Nanobody mutations against an actinomycete DUF1905 protein

A loop tryptophan, next to strands bearing leucine, methionine and proline, is the most distinctive residue of this site on a DUF1905 domain-containing protein from Actinomycetes. The binder is a nanobody (VHH). All structures and binding effects described here are computed, and none is measured.

Target sequence: MEEKKFTAKLETTADDGAWTYITWPESAEFFGTRKSVKVAGTIDGQEFKTSFLPMGGGVHMLPVKAAILSAIDKKAGDTVEVHLKERL

Starting nanobody: EVQLVESGGGLVQAGGSLRLSCAASGSISGYLLSRWYRQAPGKQRELVASILGDDMINYVDSVKGRFTISRDNAENTLYLQMNSLKPEDTAVYYCWDLLAGDVPEEYWGQGTQVTVSS

In silico complex, binder last:
Amino acid sequence: MEEKKFTAKLETTADDGAWTYITWPESAEFFGTRKSVKVAGTIDGQEFKTSFLPMGGGVHMLPVKAAILSAIDKKAGDTVEVHLKERL
Amino acid sequence: EVQLVESGGGLVQAGGSLRLSCAASGSISGYLLSRWYRQAPGKQRELVASILGDDMINYVDSVKGRFTISRDNAENTLYLQMNSLKPEDTAVYYCWDLLAGDVPEEYWGQGTQVTVSS
């Protein structure tokens, strides 16, 4: 997989099980699939390994762990830079 | 067609433990979101626990520290470990999966009864 950088806005859900995530509208075209894609990369320089999860319509979501949010001191509504380094 | 089958429910004394299982059959392309719900007689169904993707977990406050959600992707089985059970945990428990795909589809299990006696 070629490396990719893009910016995205941190989003959150309104239900009791709220979590923070980003969406990437170009993701299915970039990955060539609408299935889950496990990746490694950084969010504002903080390393992660997790999966882009398909939401339908060619869009994936990427959940962002609380430890990353704390490390970059950001929350829902803020913008982050995502750097995808490797498809696992 | 995907089918979800819950098991592990039953009668247990307060303070006891149960482990619920929810086995998915059929062709599973991936998990987007899995949840356990419960519904007591005369009440609305409530969310108990959820797992987003593989490791983003949330619980309703009333079960935090007592219940643990997990999933075995090799066996396509969702679990709910329930410890320190209380009479107010008495309900029918349902598993719910939102499976990944071109159009994500949700599936419900039929439910398993959990009864906690005082």
């Amino acid at each position: 997989m070629e490396e990719k950088k893009f910016t995205a806005k941190l989003e959150t859900t309104a239900d009791d099980g709220a979590w923070t995530y980003i969406t990437w509208p170009e993701s299915a075209e970039f990955f060539g699939t609408r299935k889950s894609v496990k990746v490694a990369g950084t969010i504002d320089g903080q390393e992660f390994k997790t999966s882009f999860l398909p939401m339908g319509g060619g869009v994936h979501m990427l959940p962002v762990k609380a430890a990353i949010l704390s490390a970059i001191d950001k929350k829902a509504g803020d913008t982050v830079e995502v750097h995808l380094k490797e498809r696992l | 067609e995907v089918q979800l089958v819950e098991s592990g429910g039953g009668l247990v004394q307060a303070g006891g433990s149960l482990r619920l299982s929810c086995a998915a059959s059929g062709s599973i392309s991936g998990y987007l979101l899995s949840r356990w719900y419960r519904q007591a007689p005369g009440k609305q169904r409530e969310l108990v626990a959820s797992i987003l993707g593989d490791d983003m977990i949330n619980y309703v406050d009333s079960v935090k520290g007592r219940f643990t959600i997990s999933r075995d992707n090799a066996e396509n089985t969702l679990y709910l470990q329930m410890n320190s059970l209380k009479p107010e945990d008495t309900a029918v428990y349902y598993c719910w999966d939102l499976l990944a795909g071109d159009v994500p589809e949700e599936y419900w299990g039929q439910g398993t009864q959990v009864t906690v006696s005082s």

Numbering runs sequentially along each chain, without an antibody scheme. Each step mutates the running best, initially the starting nanobody, and is compared with it.

1. L52H, in CDR2, is inferior by the score. The binder's leucine lies against target W19, L53, M61 and P63, whereas the histidine variant has no reliable pose. A polar ring probably suits this hydrophobic patch poorly. L52 stays.

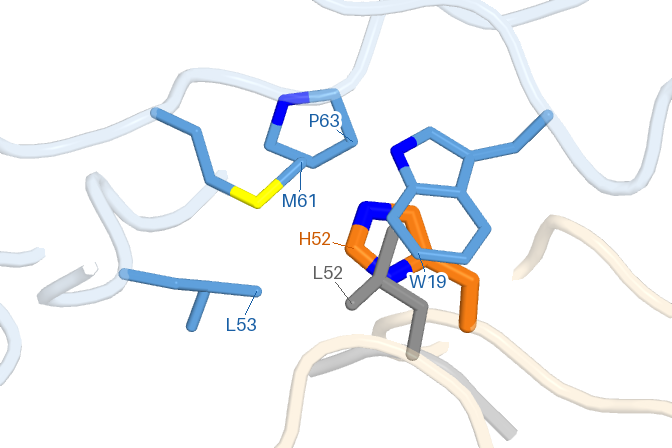
L52H beside target W19, L53, M61 and P63, with the old side chain gray, the new one orange and target residues blue. In every panel, a dashed line is a polar contact in that particular model; some don't hold up in repeat predictions, and the text doesn't count them.

2. D102G, in CDR3, is computed to be unfavorable. The aspartate only grazes target R34, G56 and G57, yet without it the nanobody cannot be placed with confidence. Losing a negative charge near the arginine, or loosening the loop with glycine, could be responsible. D102 is kept.

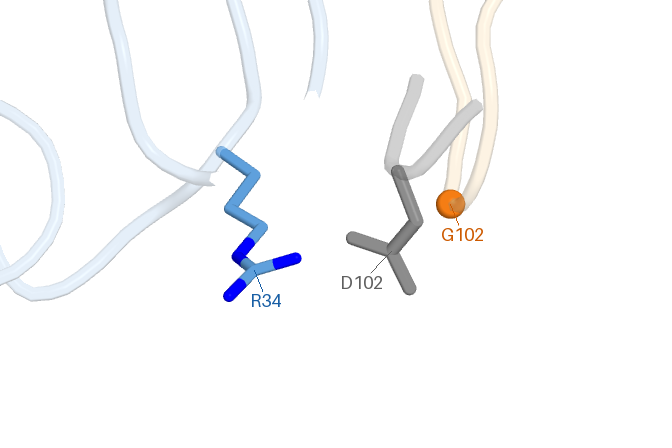
D102G near target R34, with the variant laid onto the earlier design's pose.

3. D54S, in CDR2, gives an inferior score. The aspartate makes only marginal contact with target S51, and the serine variant's pose is uncertain. So faint a contact does not explain the result. The running best is unchanged.

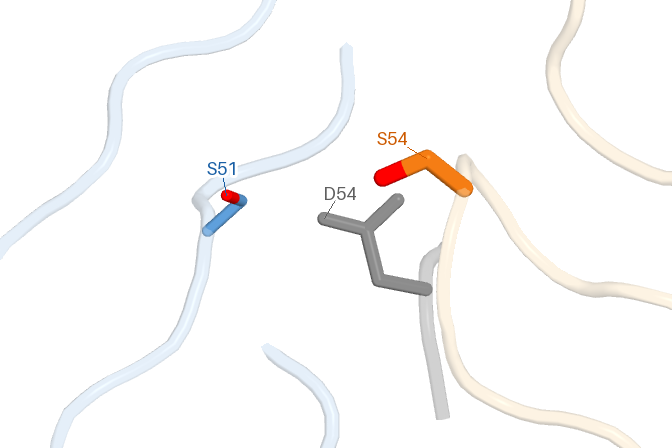
D54S next to target S51.

4. L32M, in CDR1, leaves the score about level. Leucine rests on target L53, and the longer methionine also reaches target M55 and M61. The wider contact brings no predicted gain, perhaps because a flexible chain is costly to hold still. It is not adopted.

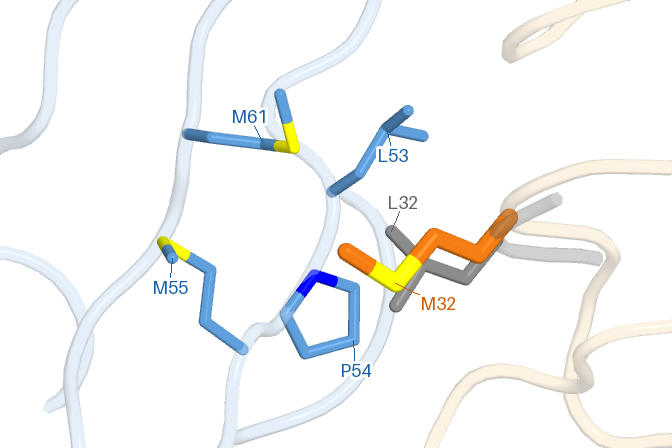
L32M with target L53, P54, M55 and M61.

5. Y31K, in CDR1, comes out inferior by the score. The tyrosine just brushes target L53, and the lysine variant has no dependable pose. The ring may help shape the loop, but the contacts give no clear reason. Y31 remains.

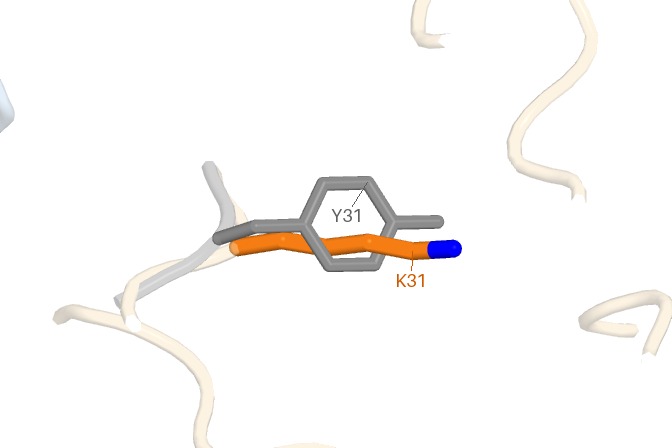
Y31K laid onto the earlier design's pose, with no target residue close enough to draw.

6. L32I, in CDR1, is computed to be highly favorable. Isoleucine keeps the contact with target L53 and adds target P54. Elsewhere, binder R35 moves its salt bridge from target D15 to D16, binder S50 settles against that same D16, and binder D54 hydrogen-bonds to target T50. The stiffer, β-branched side chain may seat the nanobody better than leucine or methionine does. This becomes the running best.

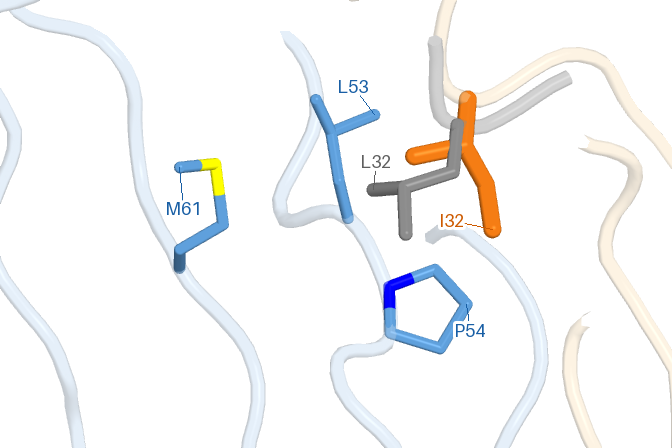
L32I with target L53, P54 and M61.

7. G30S, in CDR1, is computed to be roughly neutral. Glycine has no steady contact, while serine hydrogen-bonds to the backbone of target S36. However, binder D54 loses its hydrogen bonds to target T50 and S51, so the gain and the losses may cancel. G30 is retained.

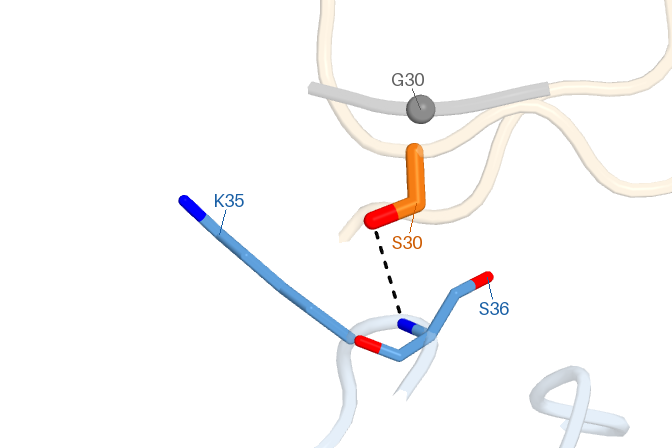
G30S near target K35 and S36.

8. V103P, in CDR3, is superior by the score. Neither valine nor proline touches the target consistently, but the neighboring binder D102 gains a salt bridge with target R34. Proline restricts the backbone and plausibly holds the aspartate toward its partner. P103 joins I32 in the running best.

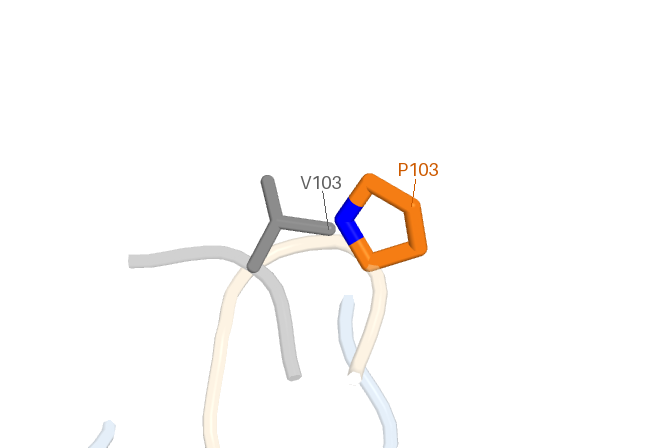
V103P, with no target residue close enough to draw.

9. S29L in CDR1 and L52F in CDR2 are together computed to be strongly unfavorable. Position 29, which grazes target K35, now also grazes target S36 and P54. Phenylalanine keeps target W19 and P63 and adds Y21 and M61, but gives up L53. Binder I32 also leaves target L53, and binder S50 leaves target D16. New links from binder R35 to target D15 and between the backbones of binder G101 and target G56 do not compensate. The ring may be too bulky, though the two mutations cannot be judged separately. Both are dropped.

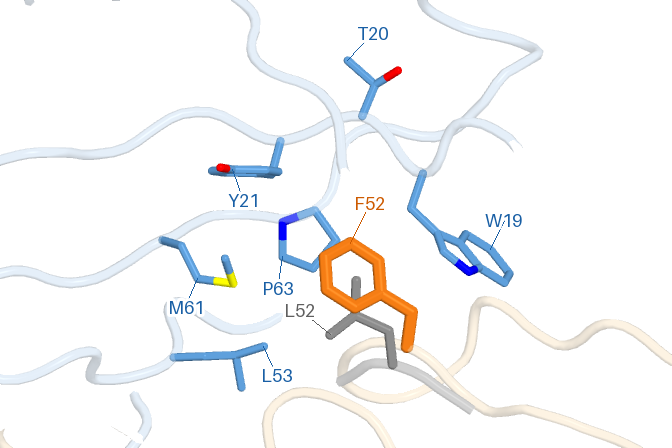
L52F among target W19, Y21, L53, M61 and P63.

10. M56L, in CDR2, scores as far inferior. Methionine spans target W19, P63, V64 and K65. Leucine misses V64, and binder D54 loses its hydrogen bonds to target S51. Hydrophobicity alone seems insufficient here, as the shorter, branched side chain covers less of the patch. M56 stays.

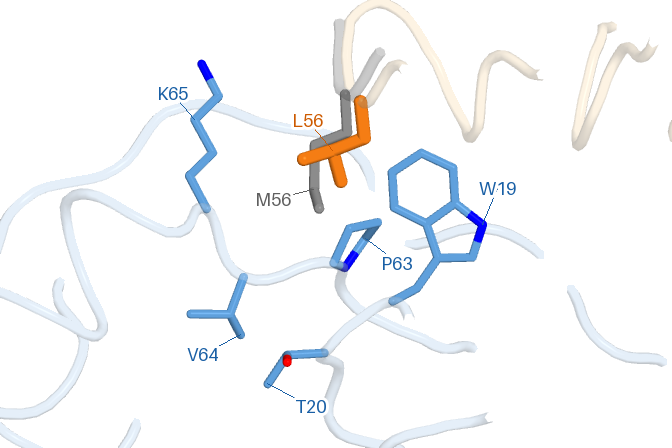
M56L with target W19, P63, V64 and K65.

11. N58K, in CDR2, is unfavorable in the computation. Asparagine lies against target D16 and W19 and hydrogen-bonds to the D16 backbone. Lysine keeps W19 but bonds to the backbone of target A18 instead, while binder L47 and S50 both lose touch with target D16. A short amide appears to fit this loop better than a long cation, despite the nearby acid. N58 is kept.

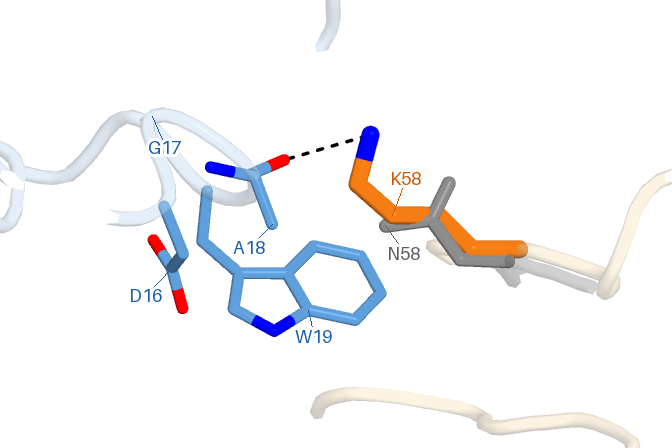
N58K beside target D16, G17, A18 and W19.

12. M56N, in CDR2, is much inferior by the score. Asparagine gives up methionine's contacts with target W19 and P63 and only skims V64 and K65. Binder L52 also comes off target L53, among other losses, although the binder's R35 and G101 form the same new links as in step 9. A small polar group probably leaves the hydrophobic surface poorly covered. The running best stands.

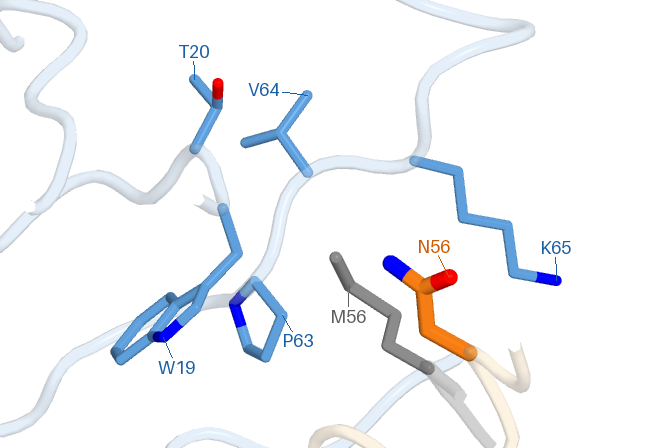
M56N with target W19, P63, V64 and K65.

13. L52D, in CDR2, is computed to be very unfavorable. Leucine's contacts with target W19, L53 and P63 give way to an uncertain pose. Burying a carboxylate among nonpolar groups would strip it of water with little in return, consistent with the result for histidine. L52 remains.

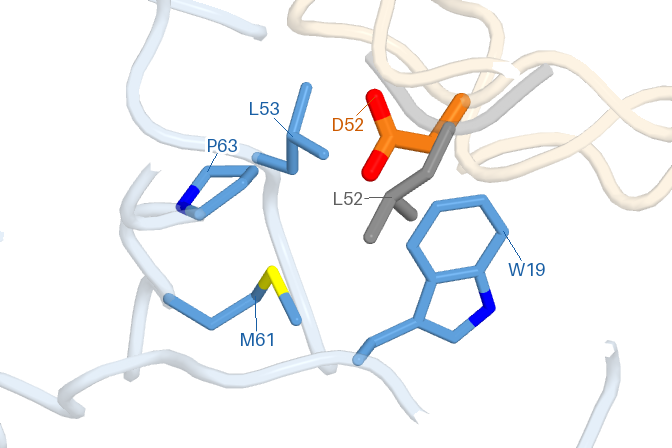
L52D laid onto the earlier design's pose, with target W19, L53, M61 and P63.

14. M56R, in CDR2, yields a far inferior score. No trustworthy pose replaces methionine's fit across target W19, P63, V64 and K65. Arginine has the length, but its charge would sit on a hydrophobic patch beside a lysine, which probably disfavors it. It is not carried forward.

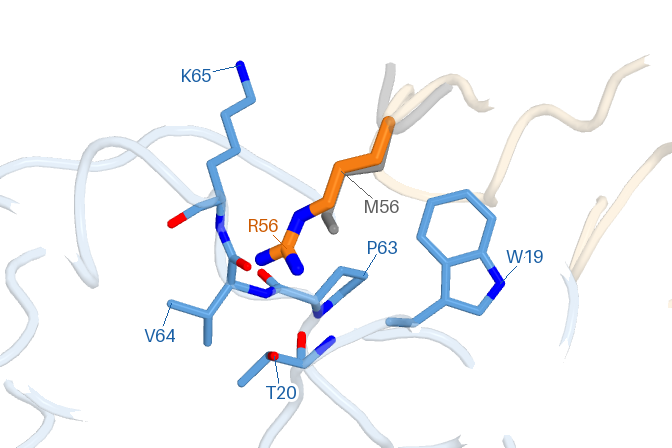
M56R laid onto the earlier design's pose, with target W19, P63, V64 and K65.

15. M56F in CDR2 and A100G in CDR3 are jointly superior by the score. Phenylalanine keeps all of methionine's partners and adds target T50, while position 100 grazes target P54 both before and after. Binder D55 gains a backbone hydrogen bond to target K65, and binder N58 bonds to the backbone of target G17. Binder S50 loses target D16, and binder D54 its bonds to target S51. Broad aromatic coverage is a plausible explanation, but neither mutation is tested alone. Both enter the running best.

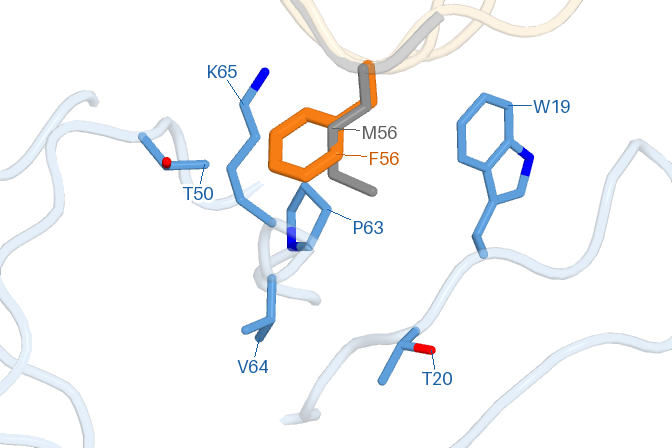
M56F with target W19, T50, P63, V64 and K65.

16. F56D, in CDR2, is computed to be markedly unfavorable. Aspartate stays against target K65 and hydrogen-bonds to the backbone of target A66, but abandons W19, T50, P63 and V64. The pose shifts: binder I32 trades target P54 for W19 and M61, binder L52 leaves target L53, and binder D55 loses its backbone bond to target K65. An acid beside the lysine seems a poor substitute for nonpolar coverage. F56 stays.

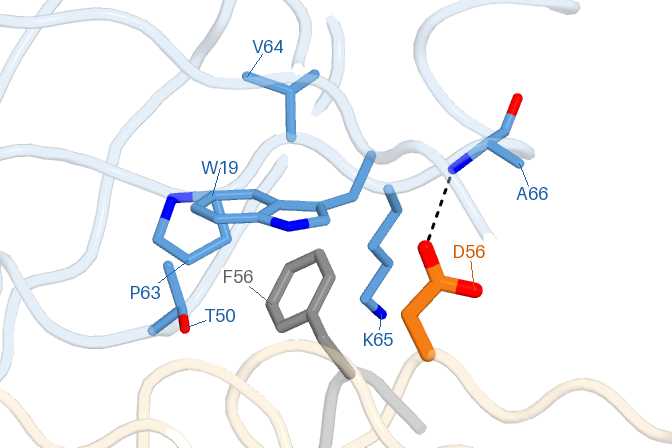
F56D with target W19, T50, P63, V64, K65 and A66.

The best design overall comes from step 15 and carries L32I, M56F, A100G and V103P. It is far superior to the starting nanobody by the score, and its interface is predicted with confidence.

Final nanobody: EVQLVESGGGLVQAGGSLRLSCAASGSISGYILSRWYRQAPGKQRELVASILGDDFINYVDSVKGRFTISRDNAENTLYLQMNSLKPEDTAVYYCWDLLGGDPPEEYWGQGTQVTVSS

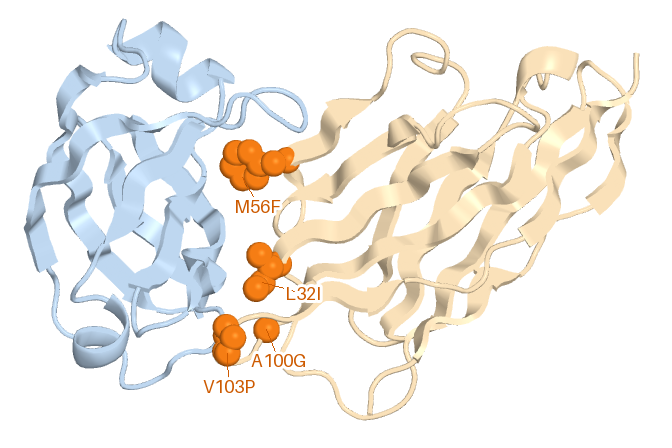
The whole final complex, with the target pale blue, the binder pale orange and side chains that differ from the start as orange spheres.

The predictions favor a closely fitted hydrophobic center. In the binder, that means leucine at 52 against target W19, L53 and P63, and β-branched isoleucine at 32 against target L53 and P54. Position 56 calls for a large, far-reaching nonpolar side chain across target W19, P63, V64 and K65: methionine, or phenylalanine as tested with G100. Binder P104 adds contact with target M55.

Around this center, the models favor salt bridges from binder R35 to target D16, binder D55 to target K65, and binder D102 to target R34, the last apparently supported by proline at binder 103. A short amide at binder 58 suits the backbone of the target's tryptophan loop.

The changes predicted to hurt are polar or charged residues at binder 52 and 56, leucine at 56, lysine at 31 or 58, and the S29L and L52F pair. Binder D54 and D102 are also best kept, since replacing them is computed to be unfavorable even when their contacts look faint.